# Reading binder edits against an Lrp/AsnC regulator

The target is an Lrp/AsnC family transcriptional regulator. Its binding site consists mostly of loops, bordered by strand residues and the start of a helix.

Target sequence: MKLDSKDIEILKILQKNCRITAKKIAEKIDSPISTVYAKIKKMEESKIILGYRAVLNAGKLGMGTTAFVLASVAYRVPGIEEPLSQVEIANKIALFPEVQEVHIISGDWDLLIKVKASDVHEIGEFVVNKLRKVKGIEKTLTCMVFKTAKETTEIPIFIKALSKSW

Starting minibinder, 78 residues: SPVRPVRVNVFDLDENKEYPAEMEARGNVADVEMRAGDYVVKARVDLGRARSVMVPARARHVETGEEKPVLVKVKRLN

Co-folded model of the target and the binder:
């Protein structure tokens, strides 16, 4: 990642408030507005900034139930000669709207799947009627979330390379 | 050392591809050798007491000899 100190300052500001104007950012970091705009555009084009989204309160929207589902993937299923691809299976699972995240992981399980729904019954329905219907899913273990202490997309952006201490 | 079945998955994150295999470990060690597309992966993977490990390895192109990094996951089946 070849970002200068102004790029990092812009990213820190945008992670906290992306409705802020380029003019206000420029004032905060003592930089011309045109420079801030160009840097943001470059970071968008280079995929350092993937997009802008409202952060929603799932609980207040009736979708406050979270579960993590662990899944194992079969090596092969009847009717398919080739061994199954965990990547292809994970991509299929990612298409379900209830699914927030799908990860291929180390350990005894193959996939870690984050799901949000309205209640425990809806989590169970998703697992039984959607997830387990995906070819290659063998076993699942549903871990219901009792309390979320922290859930964030923020990246800790360290400015160690900008420190004057050496 | 007892012979035990293991599942192996080689992950090529640059190409977003994955290659599964089944083989046998002798005791806690799997000597992985397998094709991953146009590459061959050779890795000696020691699971120790774990049921699954994931380690970095290198894949070598069968024609050019060019190498690239891969991840190798080995999981016990029993």
């Amino acid at each position: 990642m070849k970002l200068d100190s102004k790029d990092i300052e812009i990213l820190k500001i945008l992670q906290k408030n992306c409705r802020i104007t380029a003019k206000k950012i420029a004032e905060k970091i003592d930089s011309p507005i045109s420079t801030v705009y160009a840097k943001i555009k470059k970071m968008e084009e280079s995929k350092i900034i993937l997009g802008y989204r409202a952060v929603l309160n799932a609980g207040k929207l009736g979708m406050g139930t979270t579960a993590f589902v662990l899944a194992s993937v079969a090596y092969r299923v009847p009717g398919i000669e080739e061994p199954l691809s965990q990547v292809e299976i994970a991509n299929k699972i990612a298409l379900f709207p209830e699914v927030q995240e799908v990860h291929i992981i180390s350990g005894d399980w193959d996939l870690l799947i984050k799901v949000k729904a309205s209640d425990v019954h809806e989590i169970g329905e998703f697992v039984v009627n959607k997830l387990r219907k995906v070819k290659g899913i063998e076993k699942t273990l549903t871990c219901m979330v009792f309390k979320t202490a922290k859930e964030t997309t923020e990246i800790p952006i360290f400015i160690k390379a900008l420190s004057k201490s050496w | 050392s007892p012979v035990r079945p293991v599942r192996v998955n080689v992950f090529d994150l640059d190409e977003n591809k994955e290659y599964p295999a089944e083989m046998e470990a002798r005791g806690n060690v799997a000597d992985v050798e397998m094709r991953a597309g146009d590459y061959v992966v050779k890795a000696r993977v020691d699971l120790g007491r774990a049921r699954s490990v994931m380690v970095p390895a290198r894949a070598r192109h069968v024609e050019t000899g060019e190498e690239k990094p891969v991840l190798v996951k080995v999981k016990r089946l029993n």

All structures and outcomes here are computed rather than measured. Each variant makes one edit to the binder and is compared with the template, the best design so far.

## 1. Glu22 to Ile

Is Glu22 to Ile expected to at least match the template?

Prediction: Yes, and to surpass it. Both side chains, on binder strand 2, rest against the target's Tyr75. Nonpolar isoleucine probably suits that aromatic ring better than a charged carboxylate does. The edit is carried forward.

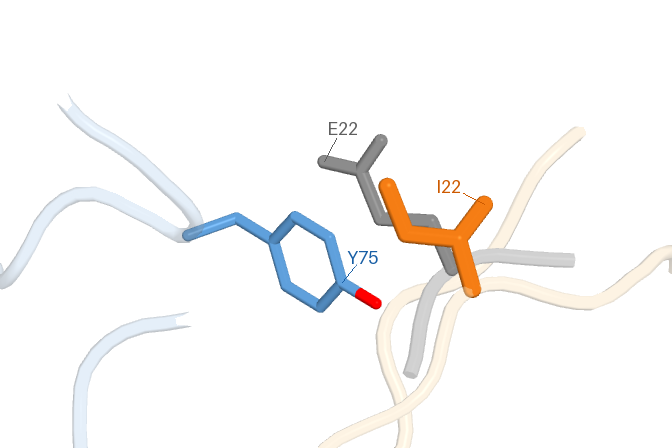
Glu22 to Ile beside Tyr75, with the old side chain gray, the new one orange and target residues blue. Throughout, dashed lines are the polar contacts of just the one model drawn; the text follows the consensus of the predictions, so the two can differ.

## 2. Pro20 to Ser

How would you characterise binding after Pro20 to Ser?

Prediction: Impaired. Proline, on strand 2, lies against the target's Tyr75 and Pro83, while the serine variant cannot be placed reliably. The rigid, nonpolar ring may complement those target rings. The template stays.

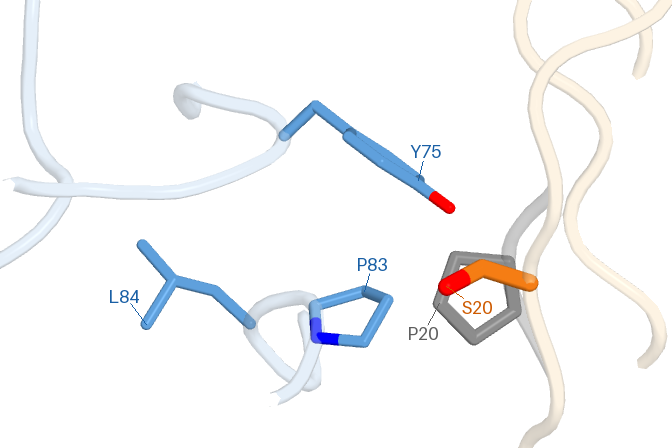
Pro20 to Ser, with target Tyr75, Pro83 and Leu84.

## 3. Glu18 to Leu

Could Glu18 to Leu weaken the interaction?

Prediction: Yes, it likely does. This strand 2 glutamate nestles against target residues Ser85 to Val87, hydrogen bonding to Ser85 and the Gln86 backbone. Leucine's side chain cannot form such bonds, which may explain why no dependable pose emerges. The edit is dropped.

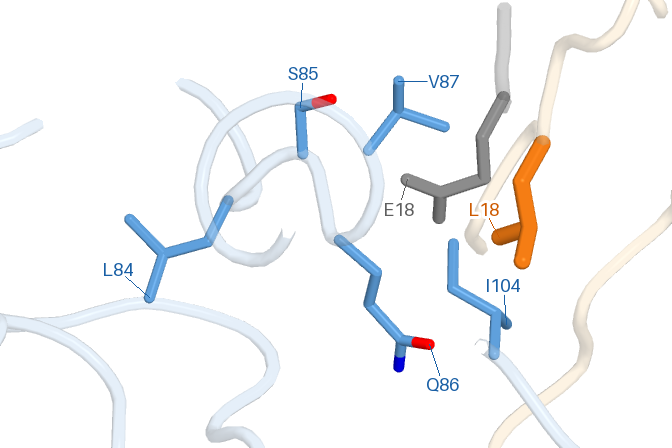
Glu18 to Leu, with target Ser85, Gln86 and Val87.

## 4. Phe11 to Ile

Would Phe11 to Ile bind any differently from the template?

Prediction: Yes, much more weakly. Phenylalanine, on strand 1, meets the target's Ile104; with isoleucine, the binder's placement is uncertain. A smaller, branched side chain may fill that space poorly. Phenylalanine stays.

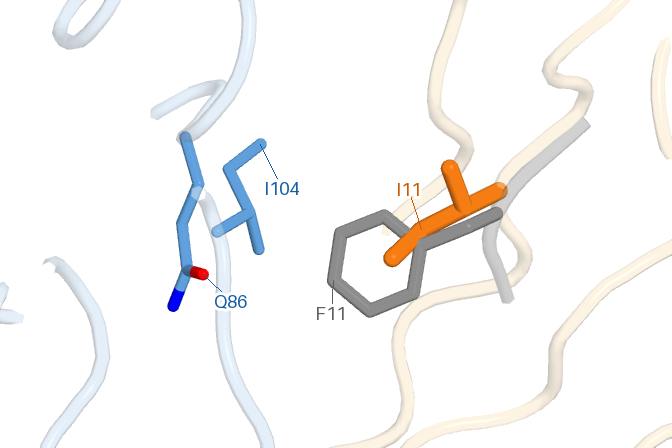
Phe11 to Ile, with target Gln86 and Ile104.

## 5. Glu18 to Asp

Does Glu18 to Asp equal or beat the template?

Prediction: Yes, it surpasses it by far. Aspartate preserves glutamate's contacts and adds a hydrogen bond to the target's Val87 backbone, although binder Arg7 loses one to target Ala74. The shorter chain probably positions its carboxylate better at the helix start, where backbone NH groups welcome negative charge. This variant becomes the template.

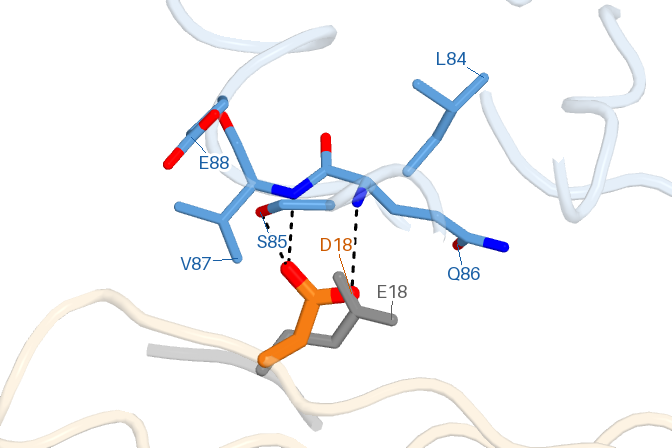
Glu18 to Asp, with target Ser85, Gln86, Val87 and Glu88.

## 6. Arg51 to Lys

What is the binding outcome of Arg51 to Lys?

Prediction: Impaired binding. This loop arginine forms a salt bridge with the target's Asp108, which lysine only grazes. Contacts elsewhere also shift, but arginine's longer reach and broad charged tip plausibly matter. Arginine is retained.

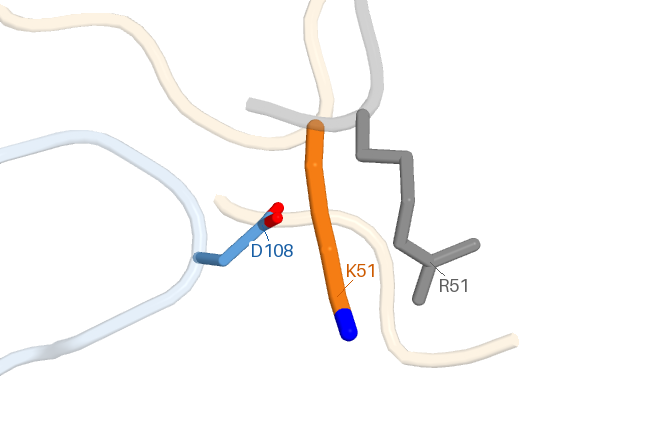
Arg51 to Lys, with target Asp108.

## 7. Asn9 to Ser

Might Asn9 to Ser weaken binding?

Prediction: Unlikely; it should strengthen it. Either residue, on strand 1, just brushes the target's Gln86, so direct contacts do not explain the gain. Binder Arg7 regains its bond to the target's Ala74 backbone, hinting at an indirect effect. Serine joins the template.

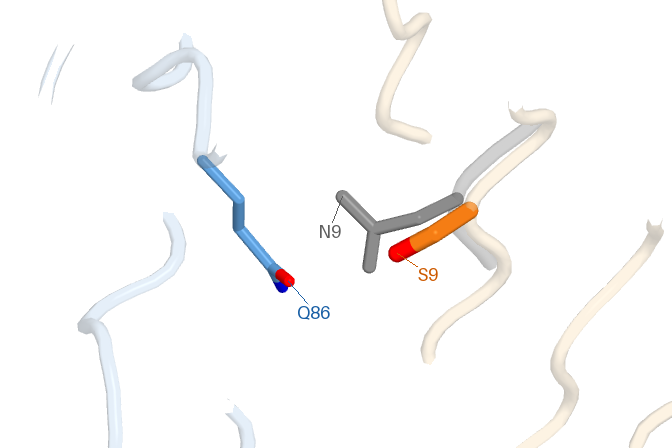
Asn9 to Ser, with target Gln86.

## 8. Phe11 to Tyr

Would Phe11 to Tyr change how the binder holds the target?

Prediction: Yes, it should hold far more weakly. Phenylalanine here touches target Gln86 and Ile104. Tyrosine keeps the Ile104 contact and hydrogen bonds to Gln86, but binder Arg7 loses its salt bridge with target Asp110. Accommodating the hydroxyl may disturb the surrounding fit. The edit is discarded.

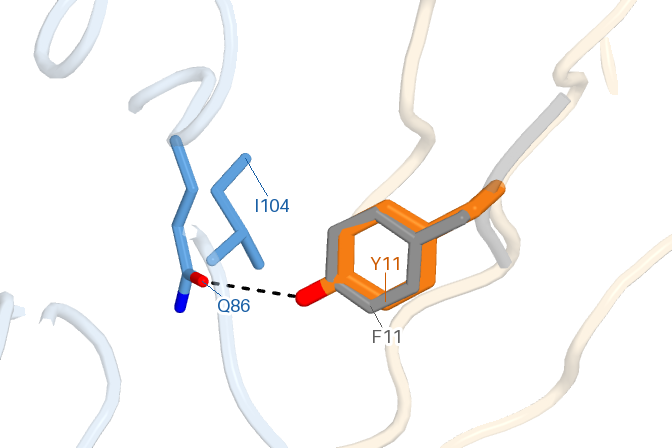
Phe11 to Tyr, with target Gln86 and Ile104.

## 9. Asn16 to Asp

Is Asn16 to Asp at least as good as the template?

Prediction: Yes, it roughly matches it. Both residues, on strand 2, only skim the target's Val87 and Asn91, so the added charge apparently has little to act on. The template stands.

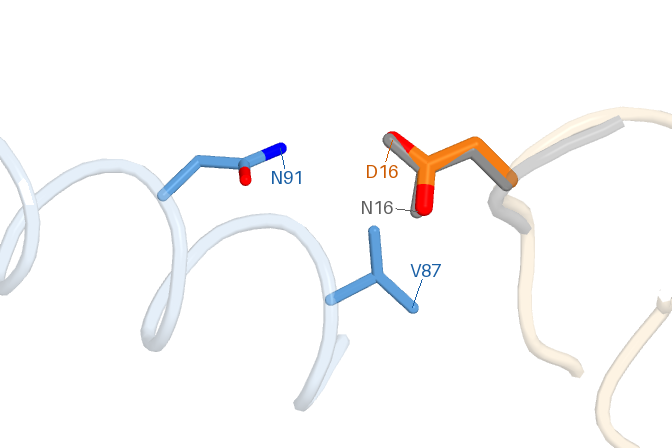
Asn16 to Asp, with target Val87 and Asn91.

## 10. Asn16 to Leu

How does binding fare with Asn16 to Leu?

Prediction: About unchanged. Leucine keeps the glancing contact with target Val87 but not Asn91, and binder Arg7 slips off target Tyr75. Position 16 seems too peripheral for polarity to matter. Asparagine stays.

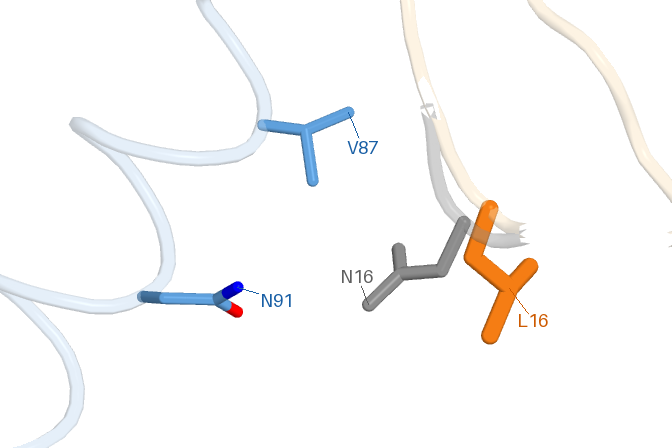
Asn16 to Leu, with target Val87 and Asn91.

## 11. Asp18 to Thr

Could Asp18 to Thr loosen the interaction?

Prediction: Yes, probably by a lot. Aspartate's bonds to target Ser85 and the backbone of Gln86 and Val87 give way to an unresolved pose. A neutral hydroxyl seems a poor substitute for the carboxylate. The template keeps aspartate.

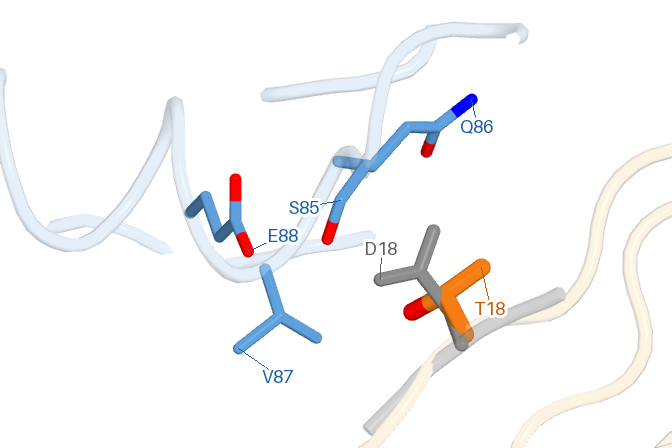
Asp18 to Thr, with target Ser85, Gln86 and Val87.

## 12. Pro20 to Lys

Would Pro20 to Lys make a difference to binding?

Prediction: Yes, it should be far weaker. Lysine still contacts target Tyr75 and Pro83, while binder Arg7 loses its bond to target Ala74. These contacts hardly explain so large a drop; as with serine, losing proline's rigidity may contribute. Proline remains.

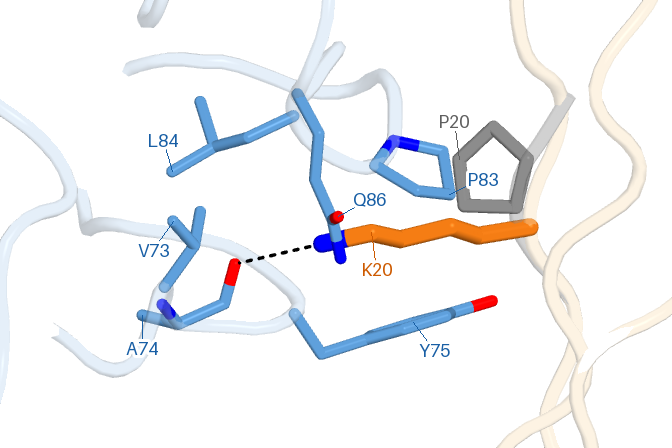
Pro20 to Lys, with target Ala74, Tyr75 and Pro83.

## 13. Lys75 to Asn

Does Lys75 to Asn meet the template's standard?

Prediction: Yes, it about matches it. On strand 6, lysine bonds to the target's Asp108 backbone and pairs with Asp110; asparagine bonds to the target's Gly107 backbone instead. Binder Arg7 also loses contact with target Ala74 and Tyr75. The new bond may compensate, or the lost contacts may contribute little. The template is unchanged.

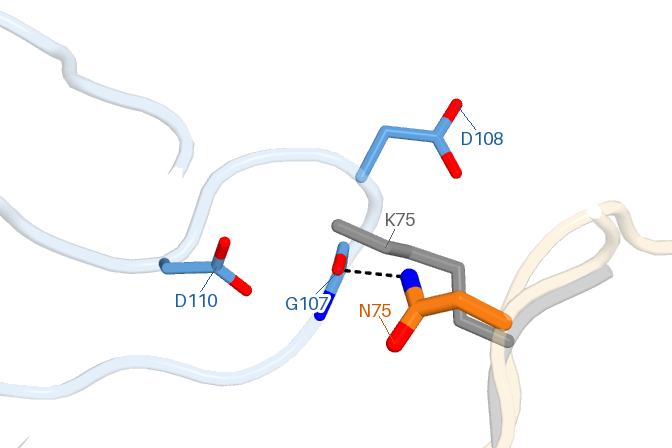
Lys75 to Asn, with target Gly107, Asp108 and Asp110.

## 14. Arg7 to Met

How would you describe binding after Arg7 to Met?

Prediction: Impaired. From strand 1, arginine hydrogen bonds to the target's Val73 and Ala74 backbone, leans on Tyr75 and forms a salt bridge with Asp110. Methionine keeps only the Tyr75 contact, and rearrangements elsewhere apparently cannot replace the polar links. The edit is set aside.

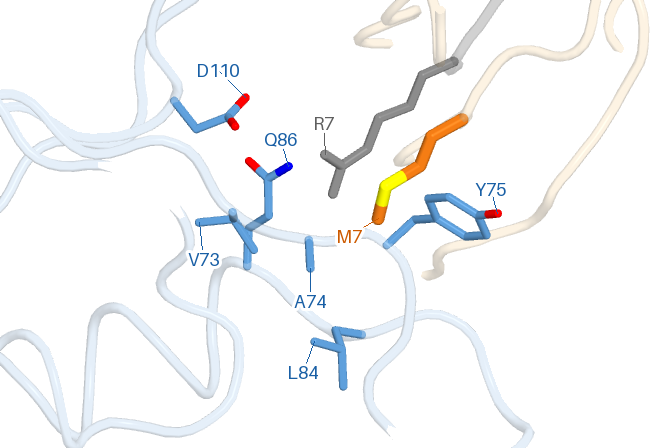
Arg7 to Met, with target Val73, Ala74, Tyr75 and Asp110.

## 15. Lys73 to Ala

Could Lys73 to Ala reduce binding?

Prediction: Yes, it likely does. This strand 6 lysine bonds to the target backbone at Ile105, Gly107 and Trp109, touches Ser106 and pairs with Asp110. Alanine makes no lasting contact. Binder Lys75 takes over the Gly107 and Trp109 bonds, perhaps softening the loss. Lysine stays.

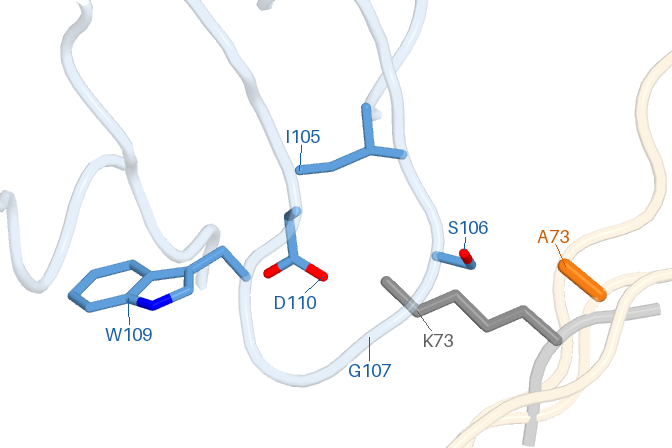
Lys73 to Ala, with target Ile105, Ser106, Gly107, Trp109 and Asp110.

## 16. Met54 to Lys

Would Met54 to Lys alter binding?

Prediction: Yes, it should become much weaker. Methionine, on strand 5, covers the target's Ser106, whereas the lysine variant has no trustworthy pose. Burying a charge there, near binder Lys73, may be costly. Methionine is kept.

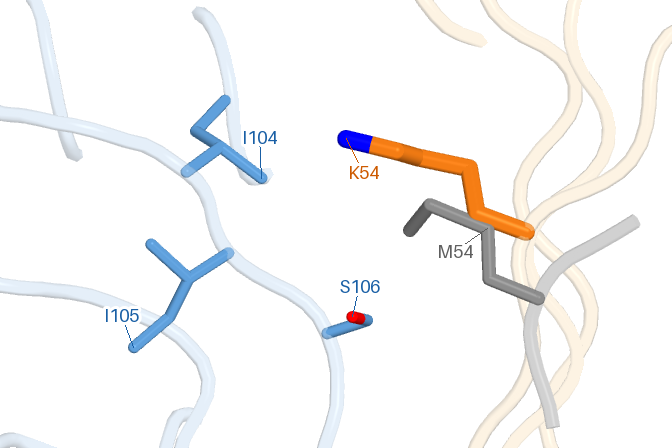
Met54 to Lys, with target Ile104, Ile105 and Ser106.

## 17. Asp18 to Glu

Does Asp18 to Glu perform at least as well as the template?

Prediction: No, it falls far short. Aspartate bonds to target residues Ser85 to Val87, but restoring glutamate leaves the pose uncertain, although the starting design accommodated it. With charge unchanged, length is the likely cause. Aspartate remains.

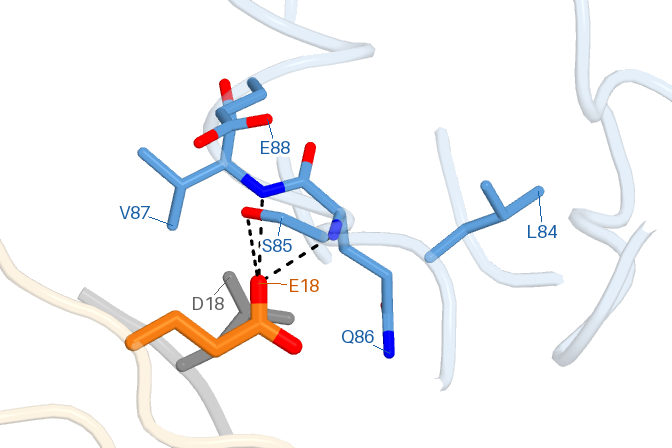
Asp18 to Glu, with target Ser85, Gln86 and Val87.

## 18. Lys73 to Leu

What happens to binding with Lys73 to Leu?

Prediction: It is greatly impaired. Leucine still touches target Ser106 but loses lysine's backbone bonds and its salt bridge with target Asp110. It may also obstruct a polar pocket that alanine leaves open to binder Lys75, which here bonds to target Ile105 instead. The edit is not kept.

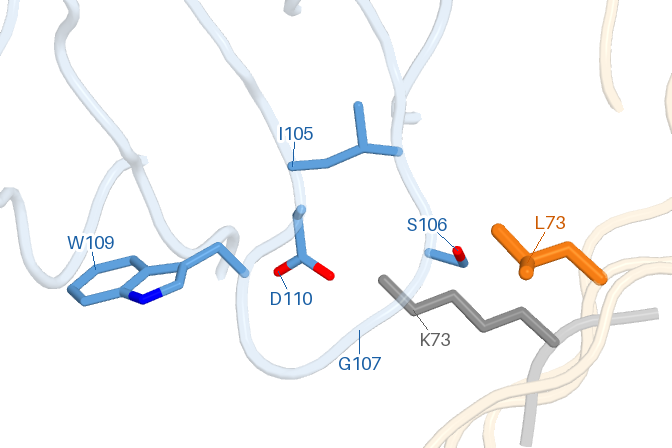
Lys73 to Leu, with target Ile105, Ser106, Gly107, Trp109 and Asp110.

## What this target wants

The best design combines Glu22 to Ile, Glu18 to Asp and Asn9 to Ser. Its interface is confidently modelled, and it is predicted to bind far better than the starting design.

Final sequence: SPVRPVRVSVFDLDENKDYPAIMEARGNVADVEMRAGDYVVKARVDLGRARSVMVPARARHVETGEEKPVLVKVKRLN

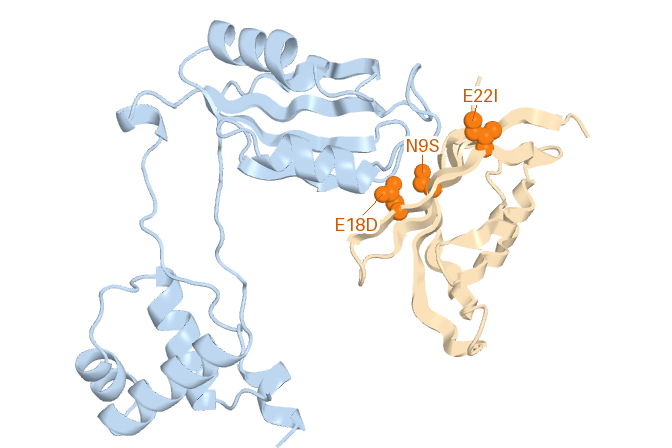
The final complex, with the target pale blue, the binder pale orange and side chains that differ from the start as orange spheres.

The predictions favor a short carboxylate, binder Asp18, at the target's Ser85 to Val87. They also favor long, positive side chains: binder Arg7 and Lys73 for target backbone oxygens and Asp110, and binder Arg51 for target Asp108.

Nonpolar binder residues complete the modelled interface, with Phe11 on target Ile104, Pro20 and Ile22 on target Tyr75, and Met54 on target Ser106. Serine is preferred to asparagine at binder position 9, while positions 16 and 75 tolerate the edits tried.

The predictions argue against lengthening or neutralising binder Asp18, making positions 7 or 73 nonpolar, putting lysine at 20, 51 or 54, and trading Pro20 for serine. Even swapping Phe11 for isoleucine or tyrosine is expected to be costly.